# Reading a Nanobody Interface, Mutation by Mutation

The target, from a BTB domain-containing protein of *Caenorhabditis nigoni*: MLYGESAIDDSTVEGILHIGDMYATPMVVRKCEEFLLEKSKKSAKKLLEMVARYNLENLKQKCMSEIKTVADIQAVLPSNVEDLDHQILAELFKKSISLH

The starting nanobody: QVQLVESGGGLVQAGGSLRLSCAASGLTESIKLMGWFRQAPGKEREFVAAIAYDGDANYADSVKGRFTISRDNSKNTQYLQMNSLKPEDTAVYYCAATRSNFGLTVESYDYWGQGTQVTVSS

Modelled complex:
């Protein structure tokens, strides 16, 4: 069992999350997502990459809540939009419609 | 609980360069994103640039290619290198910080500096 939240930080969380996902350890994945939600200082782009890779639904909702304008959507899109995960792209498209 | 102090403003001729600095102190562990806004006389405060802890940066279209934001996480300090300055860059420049992982608008930022004047003469 991992140390509590003090063992997880921005430098370790990706490795711990990868291991938790690889060995299907839901408690580890949940603790990593909790850290990402509450304490991580990673950019929105990086967080969205992790959302897509590990299917982190709560983190996805948090990231989407911080994207508020069309300019925000443009800022998080990659240069080649085809590189973006399809579910993330769908969420951003849906949000762009609700913004006009 | 978080104090932001800007420095590096001043008078410069068009085409010149300035480097702004902003040091954060206090309970800086909560700061996830730092950035710069500016306000020219008679205009609203507008976004200039922002940088995440991991170095990902965003810029207003009007400054892309001329301004570069960076940060030194060990010093809780961010920098704005302003090159090829134009008279329209004249404004009070405000350091800002937020507990959010993303934000390009004034409303997204929790903490503000007092501002530093940048004046670009022709």
């Amino acid at each position: 069992m991992l140390y509590g939240e003090s063992a997880i930080d921005d430098s370790t969380v990706e490795g711990i999350l990868h291991i938790g996902d690889m060995y299907a350890t839901p408690m580890v994945v949940r603790k990593c997502e909790e850290f990402l939600l509450e304490k991580s200082k990673k950019s929105a782009k990086k967080l969205l990459e992790m959302v897509a890779r590990y299917n982190l639904e709560n983190l996805k909702q948090k990231c989407m809540s911080e994207i508020k304008t069309v300019a925000d959507i443009q800022a998080v899109l990659p240069s080649n939009v085809e590189d973006l995960d399809h579910q993330i792209l769908a969420e951003l498209f849906k949000k762009s419609i609700s913004l006009h | 609980q978080v104090q932001l102090v800007e420095s590096g403003g001043g008078l410069v001729q068009a085409g010149g360069s300035l480097r702004l600095s902003c040091a954060a102190s206090g309970l800086t562990e909560s700061i996830k994103l730092m950035g710069w806004f500016r306000q020219a006389p008679g205009k609203e405060r507008e976004f200039v640039a922002a940088i995440a802890y991991d170095g990902d940066a965003n810029y207003a279209d009007s400054v892309k290619g001329r301004f570069t934001i960076s940060r030194d996480n060990s010093k809780n300090t961010q920098y704005l290198q302003m090159n090829s300055l134009k008279p329209e860059d004249t404004a009070v420049y405000y350091c800002a910080a937020t507990r959010s992982n993303f934000g390009l608008t004034v409303e997204s930022y929790d903490y503000w500096g007092q501002g530093t004047q940048v004046t670009v003469s022709s």

The site comprises the target's Ser40–Ser43 loop, its flanking helices, and a mostly helical stretch from Lys62 to Val76. The binder's CDR1 and CDR2 meet the loop, while CDR3 reaches from there to target Val76. Numbering is sequential along each chain and follows no antibody scheme.

Every structure and verdict here comes from computation rather than measurement. Each variant mutates the incumbent, the best binder so far, and its mutations are kept only if it wins.

## Asn58 to Thr, Phe102 to Tyr

Are these CDR2 and CDR3 mutations good or bad for predicted binding?

Result: Very bad. In the incumbent, Asn58 only grazes target Ala75, whereas Phe102 nestles among target Ala44, Glu66, Asp72, Ala75 and Val76. An added hydroxyl may be hard to bury there, but the variant yields no reliable pose to inspect.

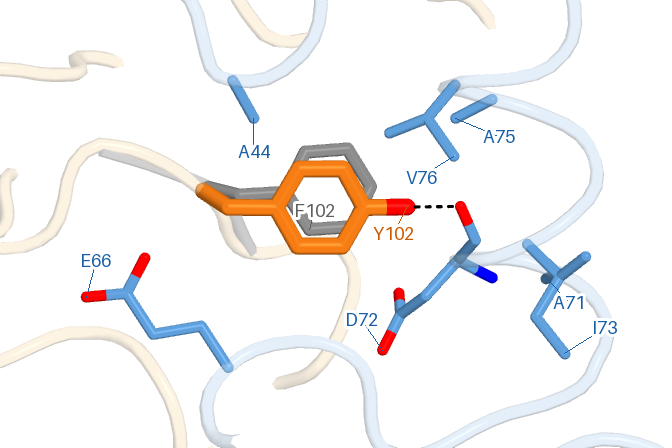
Phe102 to Tyr, with the old side chain gray, the new one orange, and target residues including Ala44, Ala75 and Val76 blue. Only one of the repeated predictions is pictured each time, with dashes for its possible hydrogen bonds; the description keeps to bonds found in a majority of the models.

## Lys32 to Gln, Asp54 to Tyr

Should these changes in CDR1 and CDR2 give the target a stronger partner?

Result: No, a far weaker one is predicted. Asp54 hydrogen-bonds to both the backbone and side chain of target Ser43. Tyrosine instead engages target Asp10, Lys41 and Lys42, while position 32 moves its hydrogen bond from the backbone of target Glu38 to that of Ser40. Binder Asp56 picks up a bond to target Ser43, apparently too little compensation.

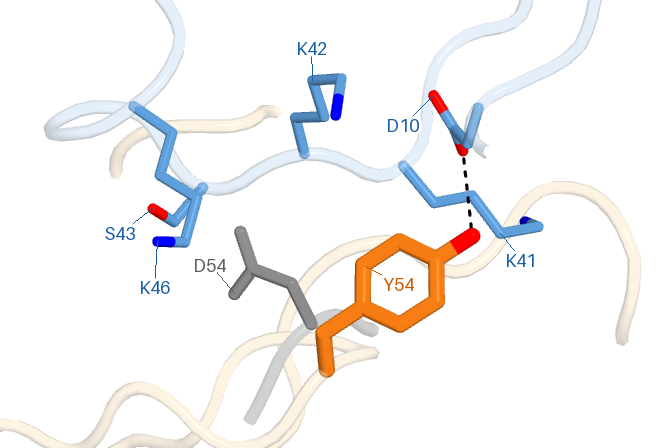
Asp54 to Tyr, with target Asp10, Lys41, Lys42 and Ser43.

## Ser30 to Asp, Asn101 to Ile

Up, down or flat: where does this CDR1 and CDR3 pair send predicted binding?

Result: Down. Position 30 makes no lasting contact either way, so suspicion falls on Asn101, which hydrogen-bonds to target Lys62 and the backbone of Ser40 and Lys42. Isoleucine adds packing against target Ala44, Cys63 and Glu66, but its hydrocarbon side chain cannot replace those bonds.

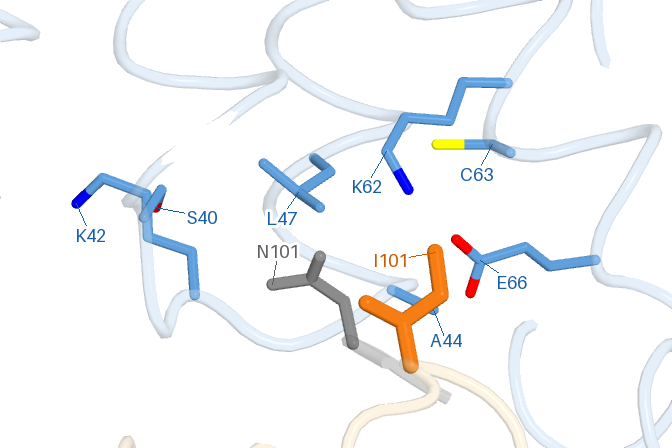
Asn101 to Ile, with target Ser40, Lys42, Leu47 and Lys62.

## Tyr53 to Glu, Asp54 to Gln

Would you expect these neighbouring CDR2 mutations to destabilise the complex?

Result: Yes, it is likely much less stable. The incumbent rests Tyr53 against target Lys41 and holds target Ser43 through Asp54. Glutamate near a lysine sounds attractive, yet no dependable binding geometry emerges. Perhaps glutamine is too long to reproduce aspartate's hydrogen bonds.

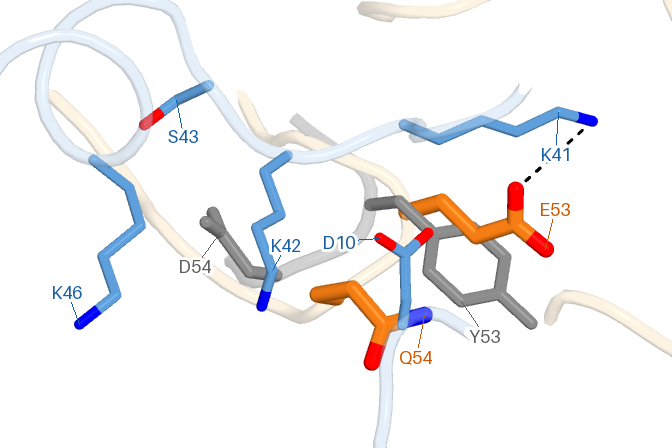
Tyr53 to Glu and Asp54 to Gln, with target Lys41, Lys42 and Ser43.

## Asn101 to Gln, Thr105 to Gln

Good or bad for modelled binding: two glutamines in CDR3?

Result: Bad. Gln101 keeps the bonds to the target's Ser40 and Lys42 backbone but loses those to Lys62 and Glu66. Binder Phe102 also loses its backbone bond to target Glu66, while Gln105 settles against target Thr69. The extra methylene at 101 may nudge CDR3 out of register.

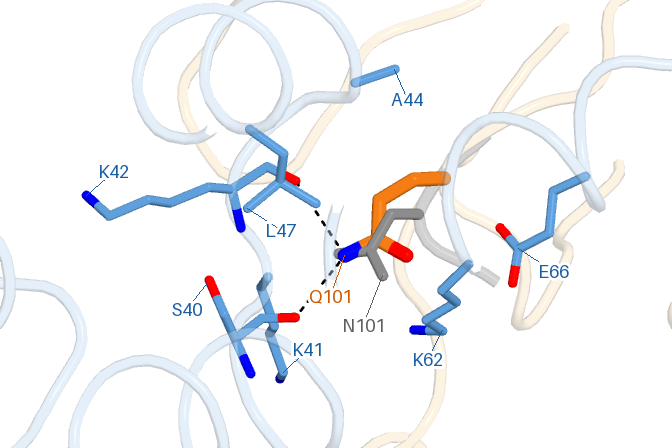
Asn101 to Gln, with target Ser40, Lys42, Lys62 and Glu66.

## Thr28 to Asn, Asp54 to Leu

Does the target gain a stronger partner from this CDR1 and CDR2 variant?

Result: No, the prediction is a much weaker one. Thr28 only brushes target Lys41, so Asp54 is the likelier loss. Leucine resembles aspartate in shape, but its side chain cannot hydrogen-bond to target Ser43. The variant cannot be placed reliably, leaving this an inference.

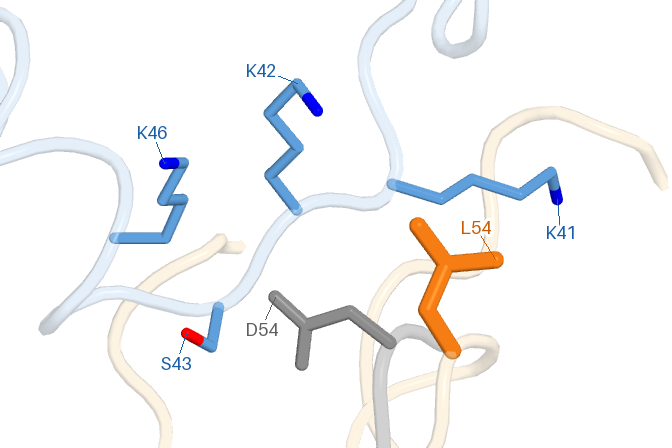
Asp54 to Leu, with target Lys41, Lys42, Ser43 and Lys46.

## Asn101 to Leu, Phe102 to Leu

With adjacent leucines in CDR3, is computed binding up, down or flat?

Result: Down. Leu101 lies against target Leu47, Cys63 and Glu66, giving up asparagine's side-chain hydrogen bonds. Leu102 still occupies the patch around target Ala44 and Val76, though without the backbone bond to Glu66. Once more, packing seems a poor substitute for polar contacts at 101.

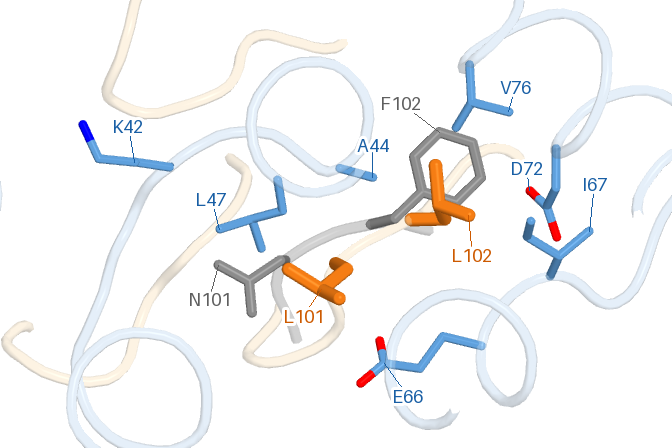
Asn101 to Leu and Phe102 to Leu, with target Ala44, Leu47, Glu66 and Val76.

## Lys32 to Gln, Asp56 to Asn

Is neutralising these CDR1 and CDR2 charges likely to destabilise the complex?

Result: Yes, severely, according to the prediction. Lys32 sits near the like charge of target Lys62, but it also bonds to the target's Glu38 backbone and leans on Lys41. Asp56 touches target Ser43. Those contacts may outweigh any relief from repulsion, though there is no trustworthy pose to check.

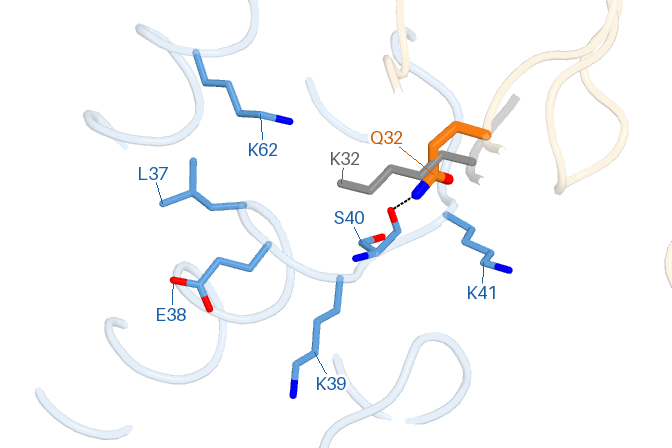
Lys32 to Gln, with target Glu38, Lys41 and Lys62.

## Glu29 to Gln, Asp56 to Thr

Is replacing these CDR1 and CDR2 acids good or bad for expected binding?

Result: Very bad. Glu29 bonds to target Lys41 through its backbone, which glutamine could also do, and Asp56 simply rests against target Ser43. These contacts do not explain why the variant finds no convincing fit. Losing negative charge beside a lysine-rich site may matter.

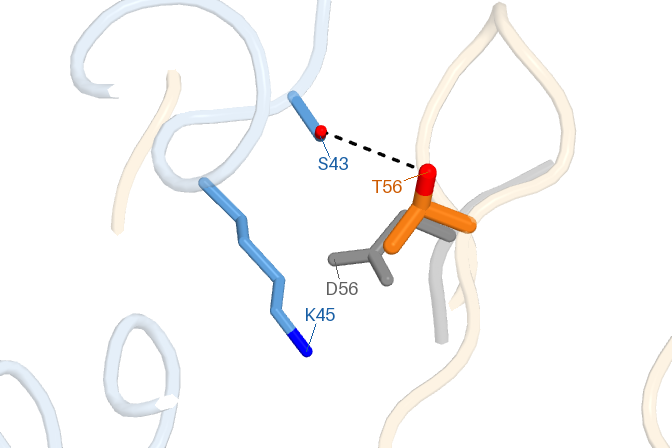
Asp56 to Thr, with target Ser43 and Lys45.

## Asp56 to Tyr, Ser100 to Val

Could larger side chains in CDR2 and CDR3 make a stronger partner?

Result: No, a weaker one is predicted. Tyr56 keeps contact with target Ser43 and adds Lys45, while Val100 presses on target Glu66, which serine hardly reaches. The added contacts do not account for the decline, although the lost negative charge might.

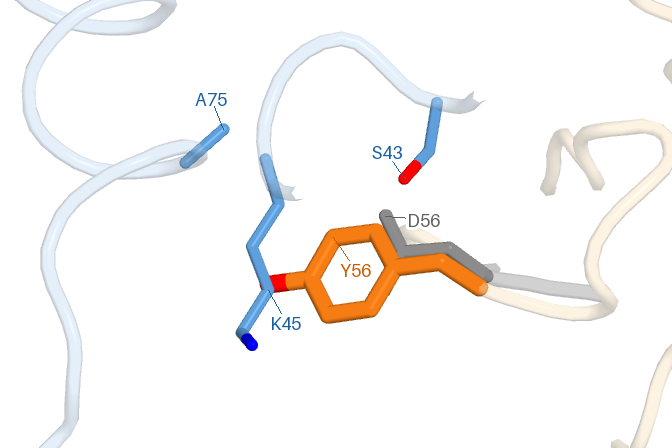
Asp56 to Tyr, with target Ser43, Lys45 and Ala75.

## Lys32 to Asn, Ser100 to Ala

Does trimming these CDR1 and CDR3 side chains leave predicted binding up, down or flat?

Result: Down. Ala100, like serine, scarcely meets target Glu66. Asn32 stays against target Lys41 but loses the hydrogen bond to the Glu38 backbone. Binder Ile31 gains a backbone bond to target Lys41, yet lysine's long reach appears more valuable.

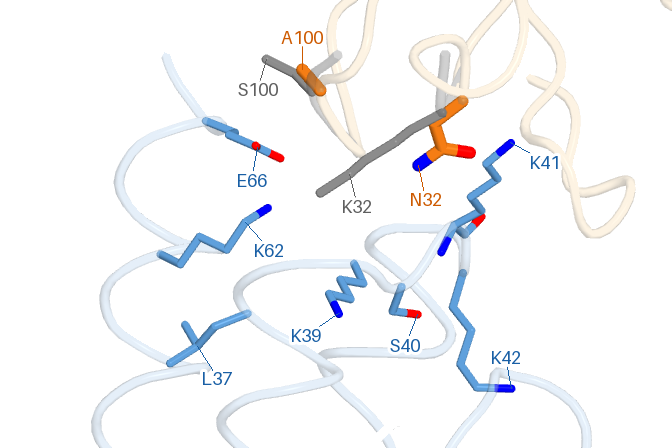
Lys32 to Asn and Ser100 to Ala, with target Lys41, Lys62 and Glu66.

## Ser100 to Leu, Phe102 to Leu

Would you expect these CDR3 leucines to destabilise the complex?

Result: No, it is likely stabilised, and this variant becomes the incumbent. Leu100 turns a glancing contact with target Glu66 into packing. Leu102 trades target Ala75 for Ile67 and keeps the backbone bond to Glu66. Binder Asn101 gains a backbone bond with target Ala44, and binder Leu104 meets target Ala71. Leu102 also appears in the losing Leu101 variant, so its value may depend on its neighbours.

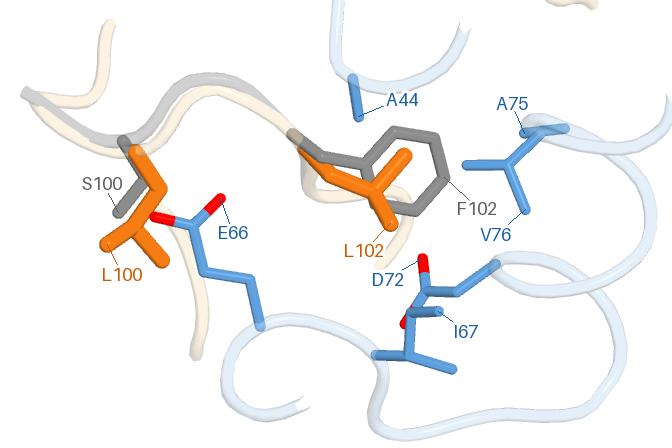
Ser100 to Leu and Phe102 to Leu, with target Ala44, Glu66, Ile67 and Val76.

## Leu100 to Asn, Leu102 to Lys

Good or bad for predicted binding: polar residues at these CDR3 positions?

Result: Very bad. The incumbent's leucines both touch target Glu66, and Leu102 also meets target Ala44, Ile67, Asp72 and Val76. Nearby acids might seem to invite lysine, but no credible pose appears. Burying a charge among the nonpolar residues is probably costly.

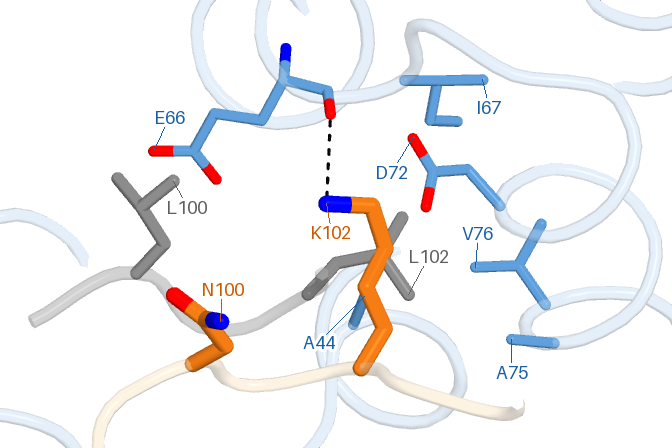
Leu100 to Asn and Leu102 to Lys, with target Glu66, Ile67, Asp72 and Val76.

## Asp56 to Ser, Leu102 to Trp

Would this CDR2 and CDR3 pair offer the target a stronger partner?

Result: No, a far weaker one is expected. In this incumbent, Asp56 forms a salt bridge with target Lys45, which serine cannot preserve. Tryptophan may also overfill the space between target Ala44 and Val76. With the bound arrangement uncertain, either mutation could be responsible.

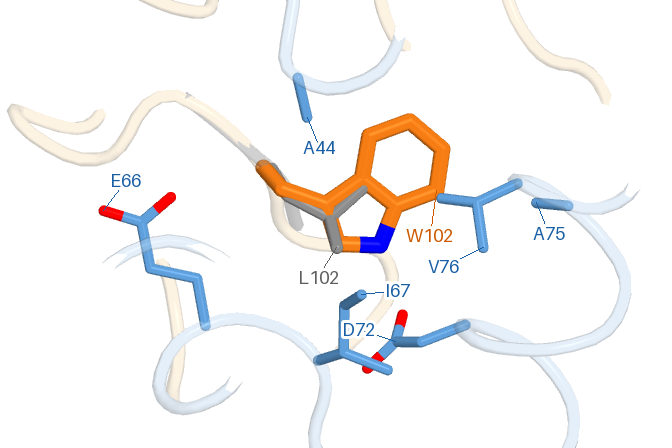
Leu102 to Trp, with target Ala44, Ile67, Asp72 and Val76.

## Tyr53 to Ala, Leu102 to Phe

Up, down or flat: how does modelled binding respond when CDR2 loses a ring and CDR3 regains one?

Result: Up, making this the new incumbent. Ala53 still touches target Lys41 and adds a backbone-to-backbone bond with it. Binder Ile31 also bonds to that lysine as Glu29 lets go, and binder Lys32 gains target Leu37 and Lys39. Phe102 recovers target Ala75 in place of Ile67. Removing tyrosine may let the loops seat more closely, although the two mutations are not tested separately.

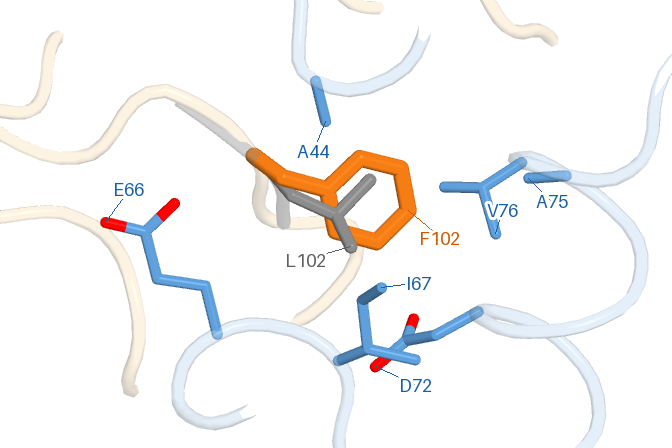
Leu102 to Phe, with target Ala44, Ile67, Ala75 and Val76.

## Glu29 to Val, Phe102 to Trp

Should we expect this CDR1 and CDR3 variant to destabilise the complex?

Result: Yes, a large loss of stability is predicted. Glu29 now only skims target Lys41, while Phe102 fills the patch around target Ala44, Ala75 and Val76. Tryptophan again accompanies an unresolved pose, suggesting excess bulk, though removing an acid may contribute.

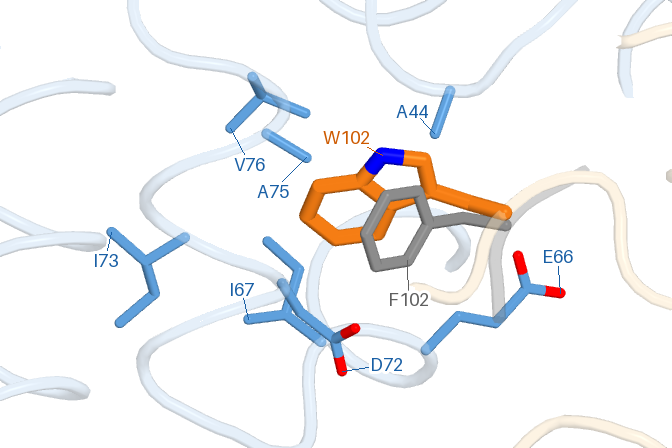
Phe102 to Trp, with target Ala44, Glu66, Ala75 and Val76.

## What the target wants

The best design overall: QVQLVESGGGLVQAGGSLRLSCAASGLTESIKLMGWFRQAPGKEREFVAAIAADGDANYADSVKGRFTISRDNSKNTQYLQMNSLKPEDTAVYYCAATRLNFGLTVESYDYWGQGTQVTVSS

It differs from the start by Tyr53 to Ala and Ser100 to Leu, and has a confidently modelled interface.

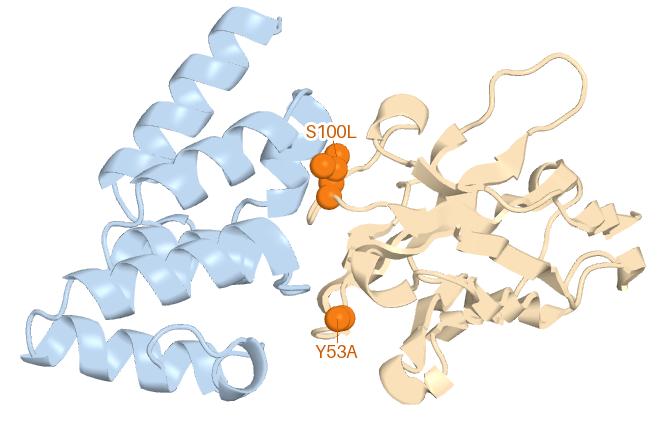
The final complex, with the target pale blue, the binder pale orange, and side chains that differ from the start as orange spheres.

Because mutations come in pairs, the preference at each position is inferred. The predictions favour precise polar contacts around the target's Ser40–Ser43 loop. On the binder, that means a long Lys32 reaching the target backbone, a short Asp54 holding target Ser43, and Asn101 linking the loop to target Lys62 and Glu66. An acidic Asp56 complements target Lys45.

They also favour phenylalanine or leucine at binder position 102, against target Ala44 and Val76, with leucine at 100 against target Glu66 and a small alanine at 53 beside target Lys41. They disfavour tyrosine, tryptophan or lysine at 102, removing acids near this lysine-rich site, and exchanging well-placed hydrogen bonds for extra packing.